# An antibody Fv against a Pseudomonas DUF2845 protein

The binder covered a patch of short strands and loops, edged by a helix, on a DUF2845 domain-containing protein from an unclassified Pseudomonas. This surface mixed basic side chains with nonpolar ones and exposed backbone.

Target sequence: MSLIILMALTALSAQASMRCENGIASEGDSTEQVLRKCGAPASRKQTGMIEDRRVLDRRKFIGTEEWVYVPRGGMYQHLIFEGSKLVRILSHR

Starting Fv: VH: QVHLEESGGGLVKPGGSLRLSCVASGFTFSSYDMSWIRQAPGKGLEWLSYIFKKGGDTSNADSMKGRFTISRDNARSSLYLQVHSLRVEDTAVYYCARDYFHAYSDDDYFDHWGQGTLVTVSS VL: QSALTQPPSASGTPGQRVTISCSGSSSNIESYYLHWYQQLPGTAPKLLIYSDDERPSGVPDRFSGSRSGTSASLAISGLRSEDEADYYCAAEEANSVATVFGTGTKVTVL

Folding the sequences together gives this model.
């Protein structure tokens, strides 16, 4: 139990990030911040809707987006947004 | 002639705090990202923390999150690492390094290093 | 964060060729450039090879690097006593600004 709790804490401290020309795109950044730091992605698309858990009215929804960055010599970076907030970065070749 | 000089190390008890400094000269400090790397005695190199050339954006290794705070003062060409809650395993030489990054090639490396400052954590 | 794997030691006599391997993964060496640092006894590391196979000014051409798949190699030809040092590979790790260093190889000149 305590080791699992410690692993959850390390997972929270393992906030994903991506180095860009004008800063680090990190979980919690807005779409405007990511554009300013990293420029326009190679693609961006709406991927769905999720329930906005910050409000008591469970019928409120926010959009989800995926942005893809394609740096030369590196990995594709997929940035997942909920509303305008970056919540996850995934990498693949 | 790029020069980086660390200071602020020393002997400290477990649970203590230190502020490490790195003074840069021979280049435009505000044009470069910077990192801290450490090396425990007889051990290898471990990246600790990164700061963007203009400040604001930082990243820490997972093992250091919450205990280390990197900052910079570009007007004084100085880099800092504030370390709290020191443990015996934090005993190491701490290096500052100039962090070269090119977004087009997605490549980064440490092209210049300071001489290091020793932190010894012992009861 | 995981370390890149290097042999703990390598040795040779003056004039010989010594190679040092560096093994990683698809999230680092296979996807990103690989760098090498030299650490002479009692000194700070210095950049030896960058971007797989490039030498900074002042590094002799008897040092060379290569990368293929999830592995990299540093070669020292014409080994000299001043090459006795620790050698570390390093690469970026995916999803992070972190650098991952190798475990280090001590080169001894016999």
């Amino acid at each position: 139990m305590s080791l699992i709790i410690l692993m959850a804490l390390t997972a929270l401290s393992a906030q994903a990030s991506m180095r860009c020309e004008n800063g680090i795109a990190s979980e919690g950044d807005s779409t405007e911040q990511v554009l300013r730091k990293c420029g326009a992605p190679a693609s961006r698309k709406q991927t769905g809707m999720i329930e906005d858990r910050r409000v008591l009215d469970r019928r409120k929804f926010i959009g989800t987006e995926e942005w893809v960055y394609v740096p030369r010599g590196g990995m594709y970076q997929h940035l997942i947004f909920e509303g305008s907030k970056l919540v996850r970065i995934l990498s693949h070749r | 002639q790029v020069h980086l000089e660390e200071s602020g190390g020393g002997l400290v008890k477990p649970g203590g705090s230190l502020r490490l400094s790195c003074v840069a000269s021979g280049f435009t400090f505000s044009s470069y990202d910077m990192s801290w790397i450490r090396q425990a005695p007889g051990k290898g190199l471990e990246w600790l923390s990164y700061i963007f050339k203009k400040g604001g954006d930082t990243s820490n290794a997972d093992s250091m999150k919450g205990r280390f705070t990197i900052s910079r003062d570009n007007a004084r060409s100085s880099l800092y690492l504030q370390v709290h809650s020191l443990r015996v395993e934090d005993t190491a030489v701490y290096y500052c390094a100039r962090d070269y990054f090119h977004a087009y090639s997605d490549d980064d490396y440490f092209d210049h290093w300071g001489q290091g400052t020793l932190v010894t954590v012992s009861s | 964060q995981s370390a890149l794997t290097q042999p703990p030691s390598a040795s040779g006599t003056p004039g010989q060729r010594v190679t040092i391997s560096c093994s990683g993964s698809s999230s680092n060496i296979e996807s990103y450039y690989l760098h090498w640092y030299q650490q002479l006894p009692g000194t700070a590391p210095k950049l030896l090879i960058y971007s797989d196979d490039e030498r900074p000014s002042g590094v002799p051409d008897r040092f060379s690097g290569s990368r293929s798949g999830t592995s990299a190699s540093l070669a020292i030809s014409g080994l000299r006593s001043e090459d006795e040092a620790d050698y570390y590979c390093a690469a970026e790790e995916a999803n992070s600004v972190a650098t991952v260093f190798g475990t280090g190889t001590k080169v001894t000149v016999l």

Numbering ran sequentially along each chain, without an antibody scheme. All structures and binding effects were model predictions, and experiments might show otherwise.

## The heavy-chain loops around target Arg19 and Ile24

Trial 1 combined heavy-chain D57L, S59D and F101Y. Asp57 had touched target Gly23, hydrogen-bonded to the Ile24 backbone and formed a salt bridge with Lys37. Heavy-chain Ser59 had no steady partner, while Phe101 lay against target Arg19 and Cys20. Predicted affinity fell, so the starting Fv remained the working design. The variant could not be placed reliably on the target. Losing the salt bridge may have mattered, but no substitution was isolated.

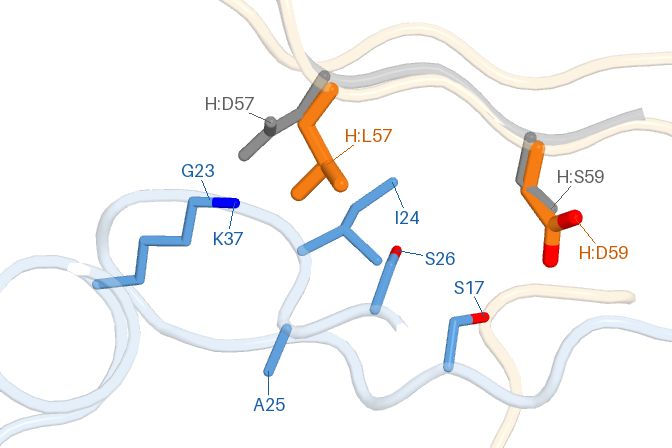
Heavy-chain D57L and S59D are overlaid on the earlier pose near target Ile24 and Lys37, with old side chains gray, new ones orange and target residues blue. Here and below, any dashes link polar atoms that lie close in one sampled model; the discussion ignores those that don't recur across predictions.

Trial 2 made heavy-chain D106S in CDR-H3, where aspartate had rested on target Pro71 and Gly74. Grafting it onto the working design left the modelled grip about the same, and it was not kept. Serine met target Arg72 and hydrogen-bonded to the Gly73 backbone, apparently an even trade.

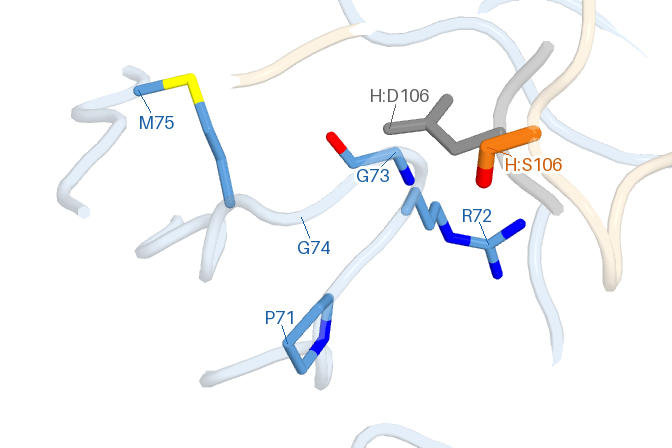
Heavy-chain D106S is shown beside the target loop from Pro71 to Met75.

Trial 3 combined heavy-chain D57I, D99E and D108R. Asp57 had paired with target Lys37, and the other two aspartates with target Arg19. The computed binding outlook was negative, and the set was dropped. No dependable pose emerged. Placing arginine near target Arg19 plausibly turned attraction into repulsion, though the other substitutions could also have contributed.

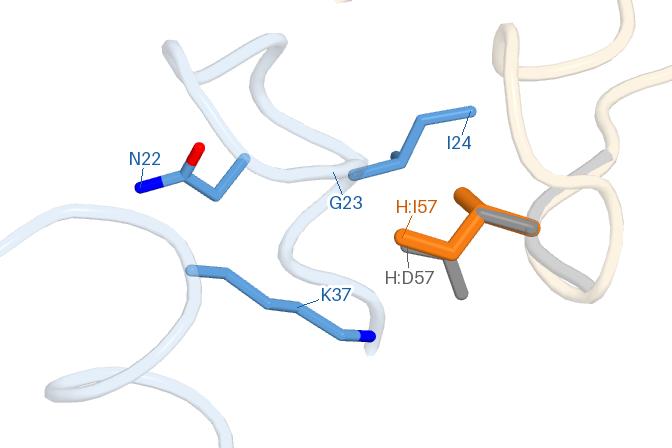
Heavy-chain D57I is overlaid on the earlier pose near target Gly23, Ile24 and Lys37.

Trial 4 made heavy-chain Y50V in CDR-H2, replacing a ring that lay against target Arg19 and Ile24. The binder was predicted to be stickier, and this became the working design. Valine only grazed those residues. Light-chain Val97 exchanged target Ile24 for Met18, and light-chain Asn95 gained a backbone hydrogen bond to target Ser91, while light-chain Ser96 lost one to target Ser17. The smaller side chain may have let CDR-L3 resettle favorably in this background.

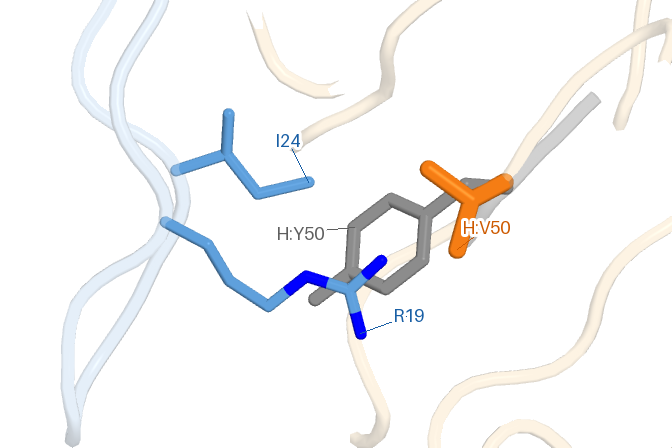
Heavy-chain Y50V is shown with target Arg19 and Ile24.

## CDR-L1 and the central heavy-chain contacts

Trial 5 made light-chain S31D, where serine had touched target Met75 and hydrogen-bonded to Arg93. Incorporating it boosted predicted affinity, and it was carried forward. The pose shifted, with aspartate lying against target Arg93 and making a backbone hydrogen bond to it. Heavy-chain Tyr104 also gained a backbone bond to target Gly74. Negative charge probably suited the nearby arginine, although no salt bridge appeared at this stage.

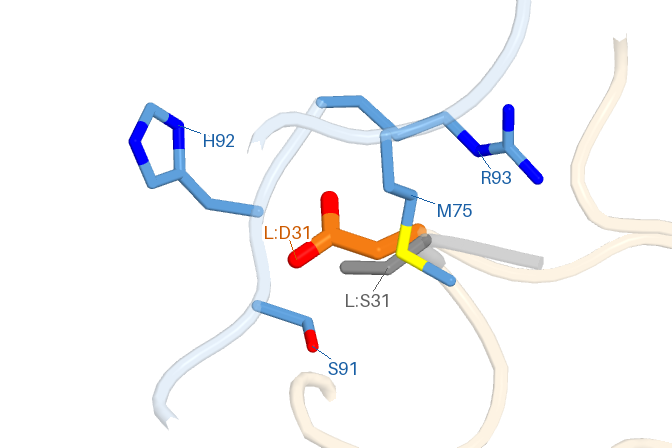
Light-chain S31D is shown near target Met75 and Arg93, with the old binder overlaid on the new pose.

Trial 6 made heavy-chain V50Y, restoring tyrosine where valine had only brushed target Arg19 and Ile24. Predicted affinity dropped sharply, so valine stayed. The ring regained both contacts, but light-chain Val97 lost its packing against target Ser17 and Met18. In this setting, fuller contact at one position seemed to cost a neighboring loop its fit.

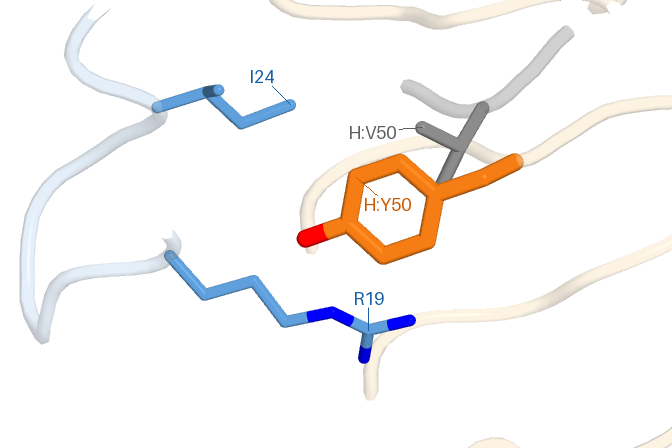
Heavy-chain V50Y is shown with target Arg19 and Ile24.

Trial 7 made heavy-chain A103L, at an alanine that by then had no steady target contact. Adding it left the modelled grip essentially unchanged, and it was set aside. Leucine reached target Glu21, but a nonpolar group probably gained little beside a charged one.

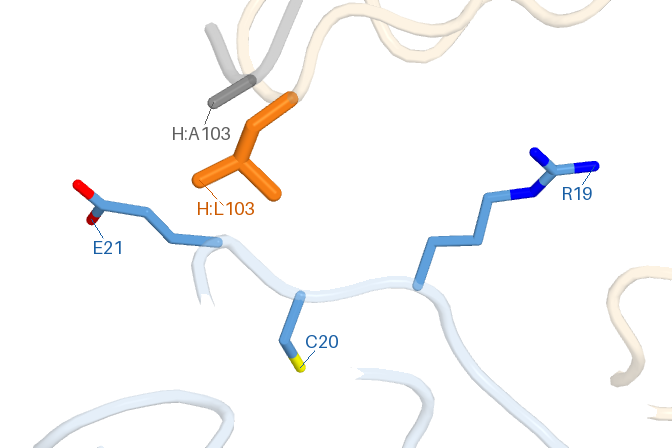
Heavy-chain A103L is shown near target Arg19, Cys20 and Glu21.

Trial 8 made light-chain D31L, replacing the aspartate beside target Arg93. The predicted outlook for binding was unfavorable, and aspartate was retained. Leucine settled on target Met75 instead, and heavy-chain Tyr104 lost its backbone bonds to target Gly73 and Gly74. Together with trial 5, this suggested that an acid near the arginine was worth more than packing on the methionine.

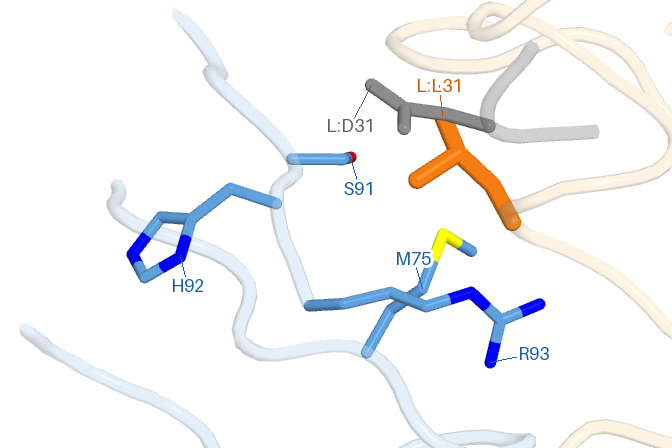
Light-chain D31L is shown with target Met75 and Arg93.

## CDR-H2 and the target segment from Glu21 to Ile24

Trial 9 combined heavy-chain D57G and T58D with light-chain Y33S. Asp57 had engaged target Gly23, Ile24 and Lys37; Thr58 had skimmed target Ile24 and Ser26; and Tyr33 had leaned on target Arg93. The modelled binder became far less sticky, and the set was discarded. It adopted a different pose in which none of the new residues made steady contact. Removing support from both chains at once may explain the size of the loss.

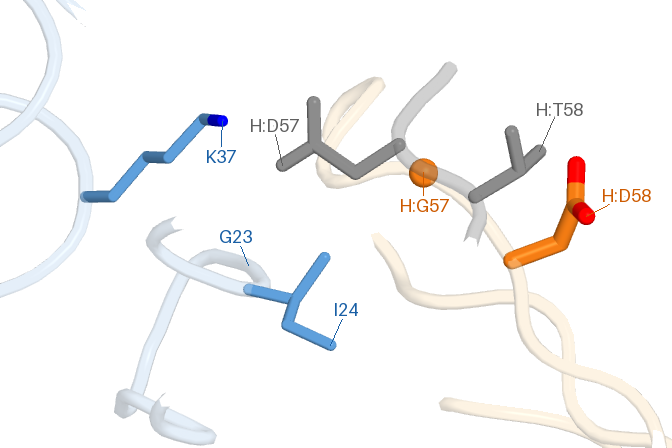
Heavy-chain D57G and T58D are shown near target Gly23, Ile24 and Lys37.

Trial 10 made heavy-chain F52K, where the ring had covered target Glu21 through Ile24. Incorporating it reduced predicted affinity, so phenylalanine stayed. Lysine touched target Arg19, Gly23 and Ile24 and hydrogen-bonded to the Cys20 backbone, but left Glu21 and Asn22. The backbone bonds to target Gly73 and Gly74 also disappeared. A flexible, charged chain was probably a poor replacement for a flat ring.

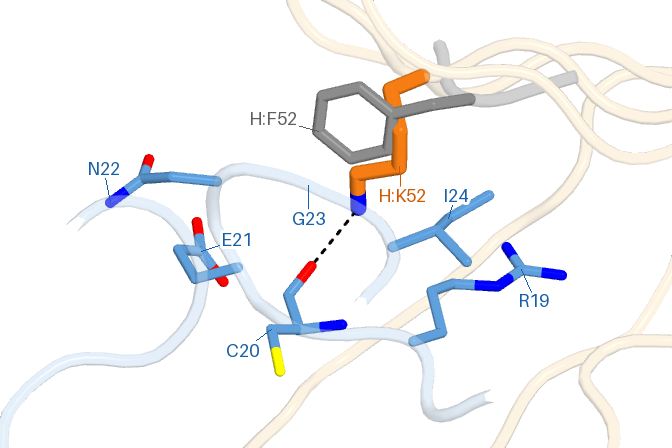
Heavy-chain F52K is shown along target Arg19 through Ile24.

Trial 11 combined heavy-chain F52I and F101Y with light-chain N95A. Phe52 had covered the same segment, Phe101 had touched target Arg19, and Asn95 had engaged target Ser17, Ile89 and Ser91. Computed affinity declined, and none was kept. Heavy-chain Ile52 missed target Glu21 and Asn22, while heavy-chain Tyr101 added a hydrogen bond to the target Arg19 backbone. Light-chain Ala95 preserved only the backbone bond to target Ser17. The lost contacts, again including those to target Gly73 and Gly74, apparently outweighed the gains.

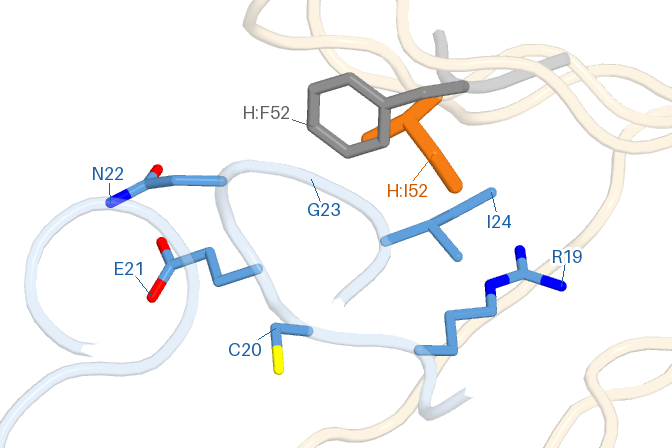
Heavy-chain F52I is shown along target Arg19 through Ile24.

Trial 12 made heavy-chain K53R, at a lysine that scarcely reached target Glu21. The swap left the predicted grip much as it was and was not adopted. Arginine found no steady partner, consistent with a peripheral position.

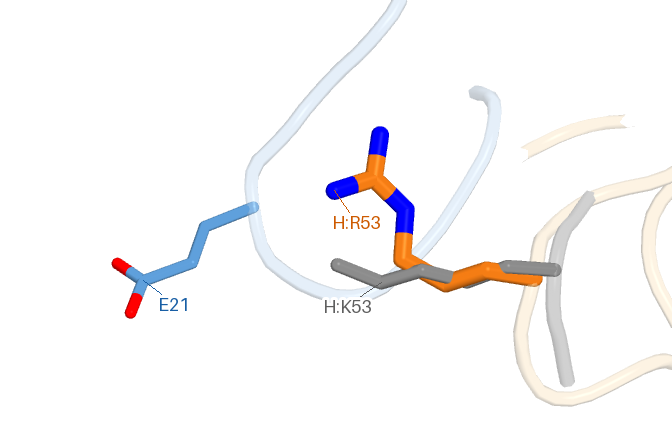
Heavy-chain K53R is shown near target Glu21.

## CDR-H3 and the surrounding loops

Trial 13 combined heavy-chain V50Y, A103L and Y104E. Val50 had grazed target Arg19 and Ile24, Ala103 had lacked a steady partner, and Tyr104 had touched target Arg72 while bonding to the Gly73 and Gly74 backbone. The computed binding outlook was positive, and all three entered the working design.

Heavy-chain Tyr50 lay against target Arg19 and Ile24, Leu103 reached target Cys20 and Arg72, and Glu104 kept the bond to target Gly73. In the heavy-chain framework, Trp47 and Asp62 gained contacts with target Ala14 and Ser13, respectively. Alone, V50Y had been strongly unfavorable and A103L neutral, so the effects appeared to depend on one another. Glutamate may have suited the nearby target Arg72, but Y104E was never tested separately.

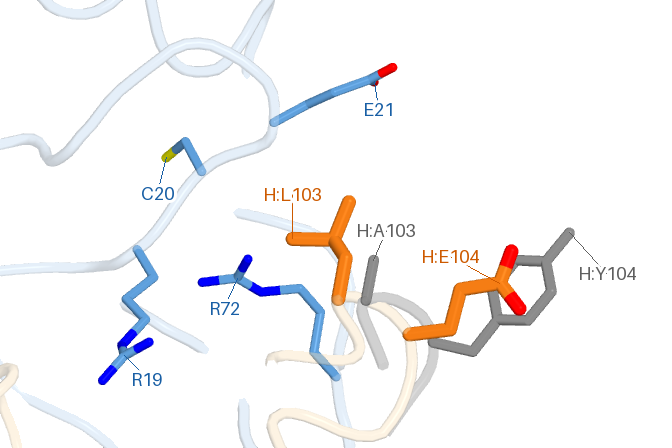
Heavy-chain Y104E and A103L are shown with target Cys20, Glu21 and Arg72.

Trial 14 made light-chain L34V, at a leucine without steady target contact. The binder was predicted to be about as sticky as before, and leucine stayed. Valine likewise had no partner. Heavy-chain Leu103 lost target Cys20, and light-chain Glu93 lost contacts with target Leu12 and Ser13; the contacts did not explain why this cost so little.

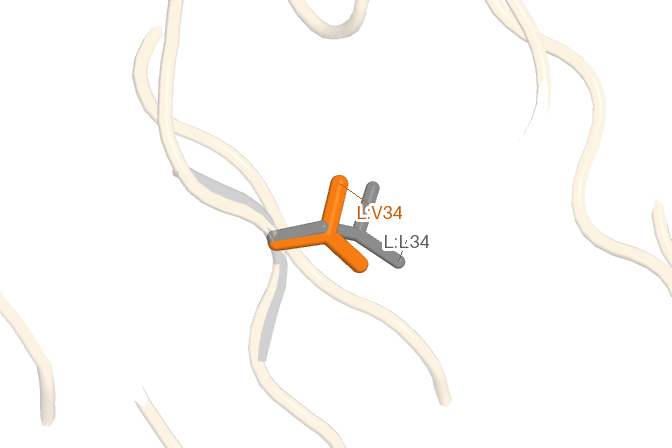
Light-chain L34V is shown with the old binder overlaid on the new pose and no target residue close enough to draw.

Trial 15 made heavy-chain F52I alone, where the ring now covered target Glu21, Asn22 and Gly23. Incorporating it greatly reduced predicted affinity, and it was rejected. Isoleucine touched only target Ile24, the pose shifted, and heavy-chain Trp47 and Asp62 lost their respective contacts with target Ala14 and Ser13. As with lysine, the aromatic face seemed hard to replace, perhaps because it helped orient the whole Fv.

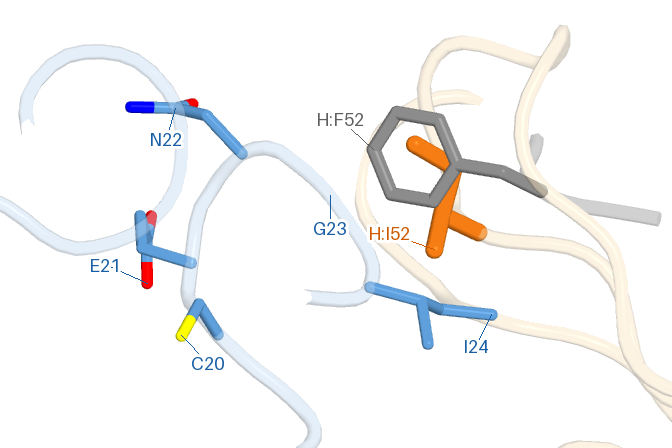
Heavy-chain F52I is shown along target Cys20 through Ile24.

## The interface as a whole

The best design came from trial 13 and carried heavy-chain A103L and Y104E with light-chain S31D, heavy-chain position 50 having returned to tyrosine. Its predicted binding was far better than at the start, with moderate confidence in the modelled interface.

Final Fv: VH: QVHLEESGGGLVKPGGSLRLSCVASGFTFSSYDMSWIRQAPGKGLEWLSYIFKKGGDTSNADSMKGRFTISRDNARSSLYLQVHSLRVEDTAVYYCARDYFHLESDDDYFDHWGQGTLVTVSS VL: QSALTQPPSASGTPGQRVTISCSGSSSNIEDYYLHWYQQLPGTAPKLLIYSDDERPSGVPDRFSGSRSGTSASLAISGLRSEDEADYYCAAEEANSVATVFGTGTKVTVL

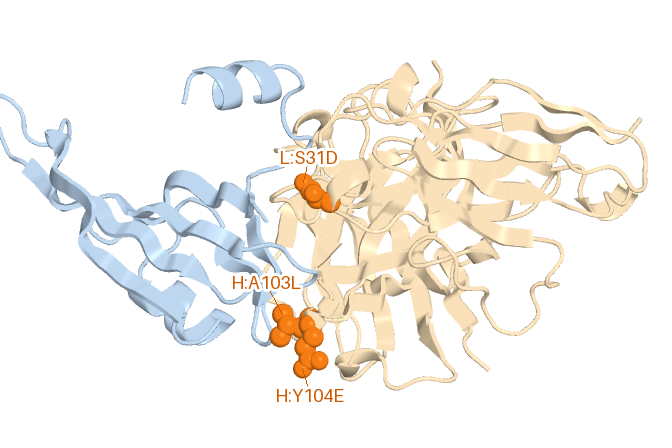
The final complex is shown with the target pale blue, the binder pale orange and side chains that differ from the start as orange spheres.

The predictions favored acids facing the target's basic residues: heavy-chain Asp33, Asp99 and Asp108 around Arg19, heavy-chain Asp57 at Lys37, and light-chain Asp31 at Arg93, all salt bridges in the final model. They also favored an aromatic ring at heavy-chain 52, and heavy-chain Tyr50, Leu103 and Glu104 as a set. Light-chain Asn95 through Val97 added backbone hydrogen bonds to target Ser17.

The changes to avoid were lysine or isoleucine at heavy-chain 52 and leucine at light-chain 31. Every combination that removed heavy-chain Asp57 also weakened predicted binding, although that substitution was never isolated. At heavy-chain 50, the favored size depended on the rest of the interface.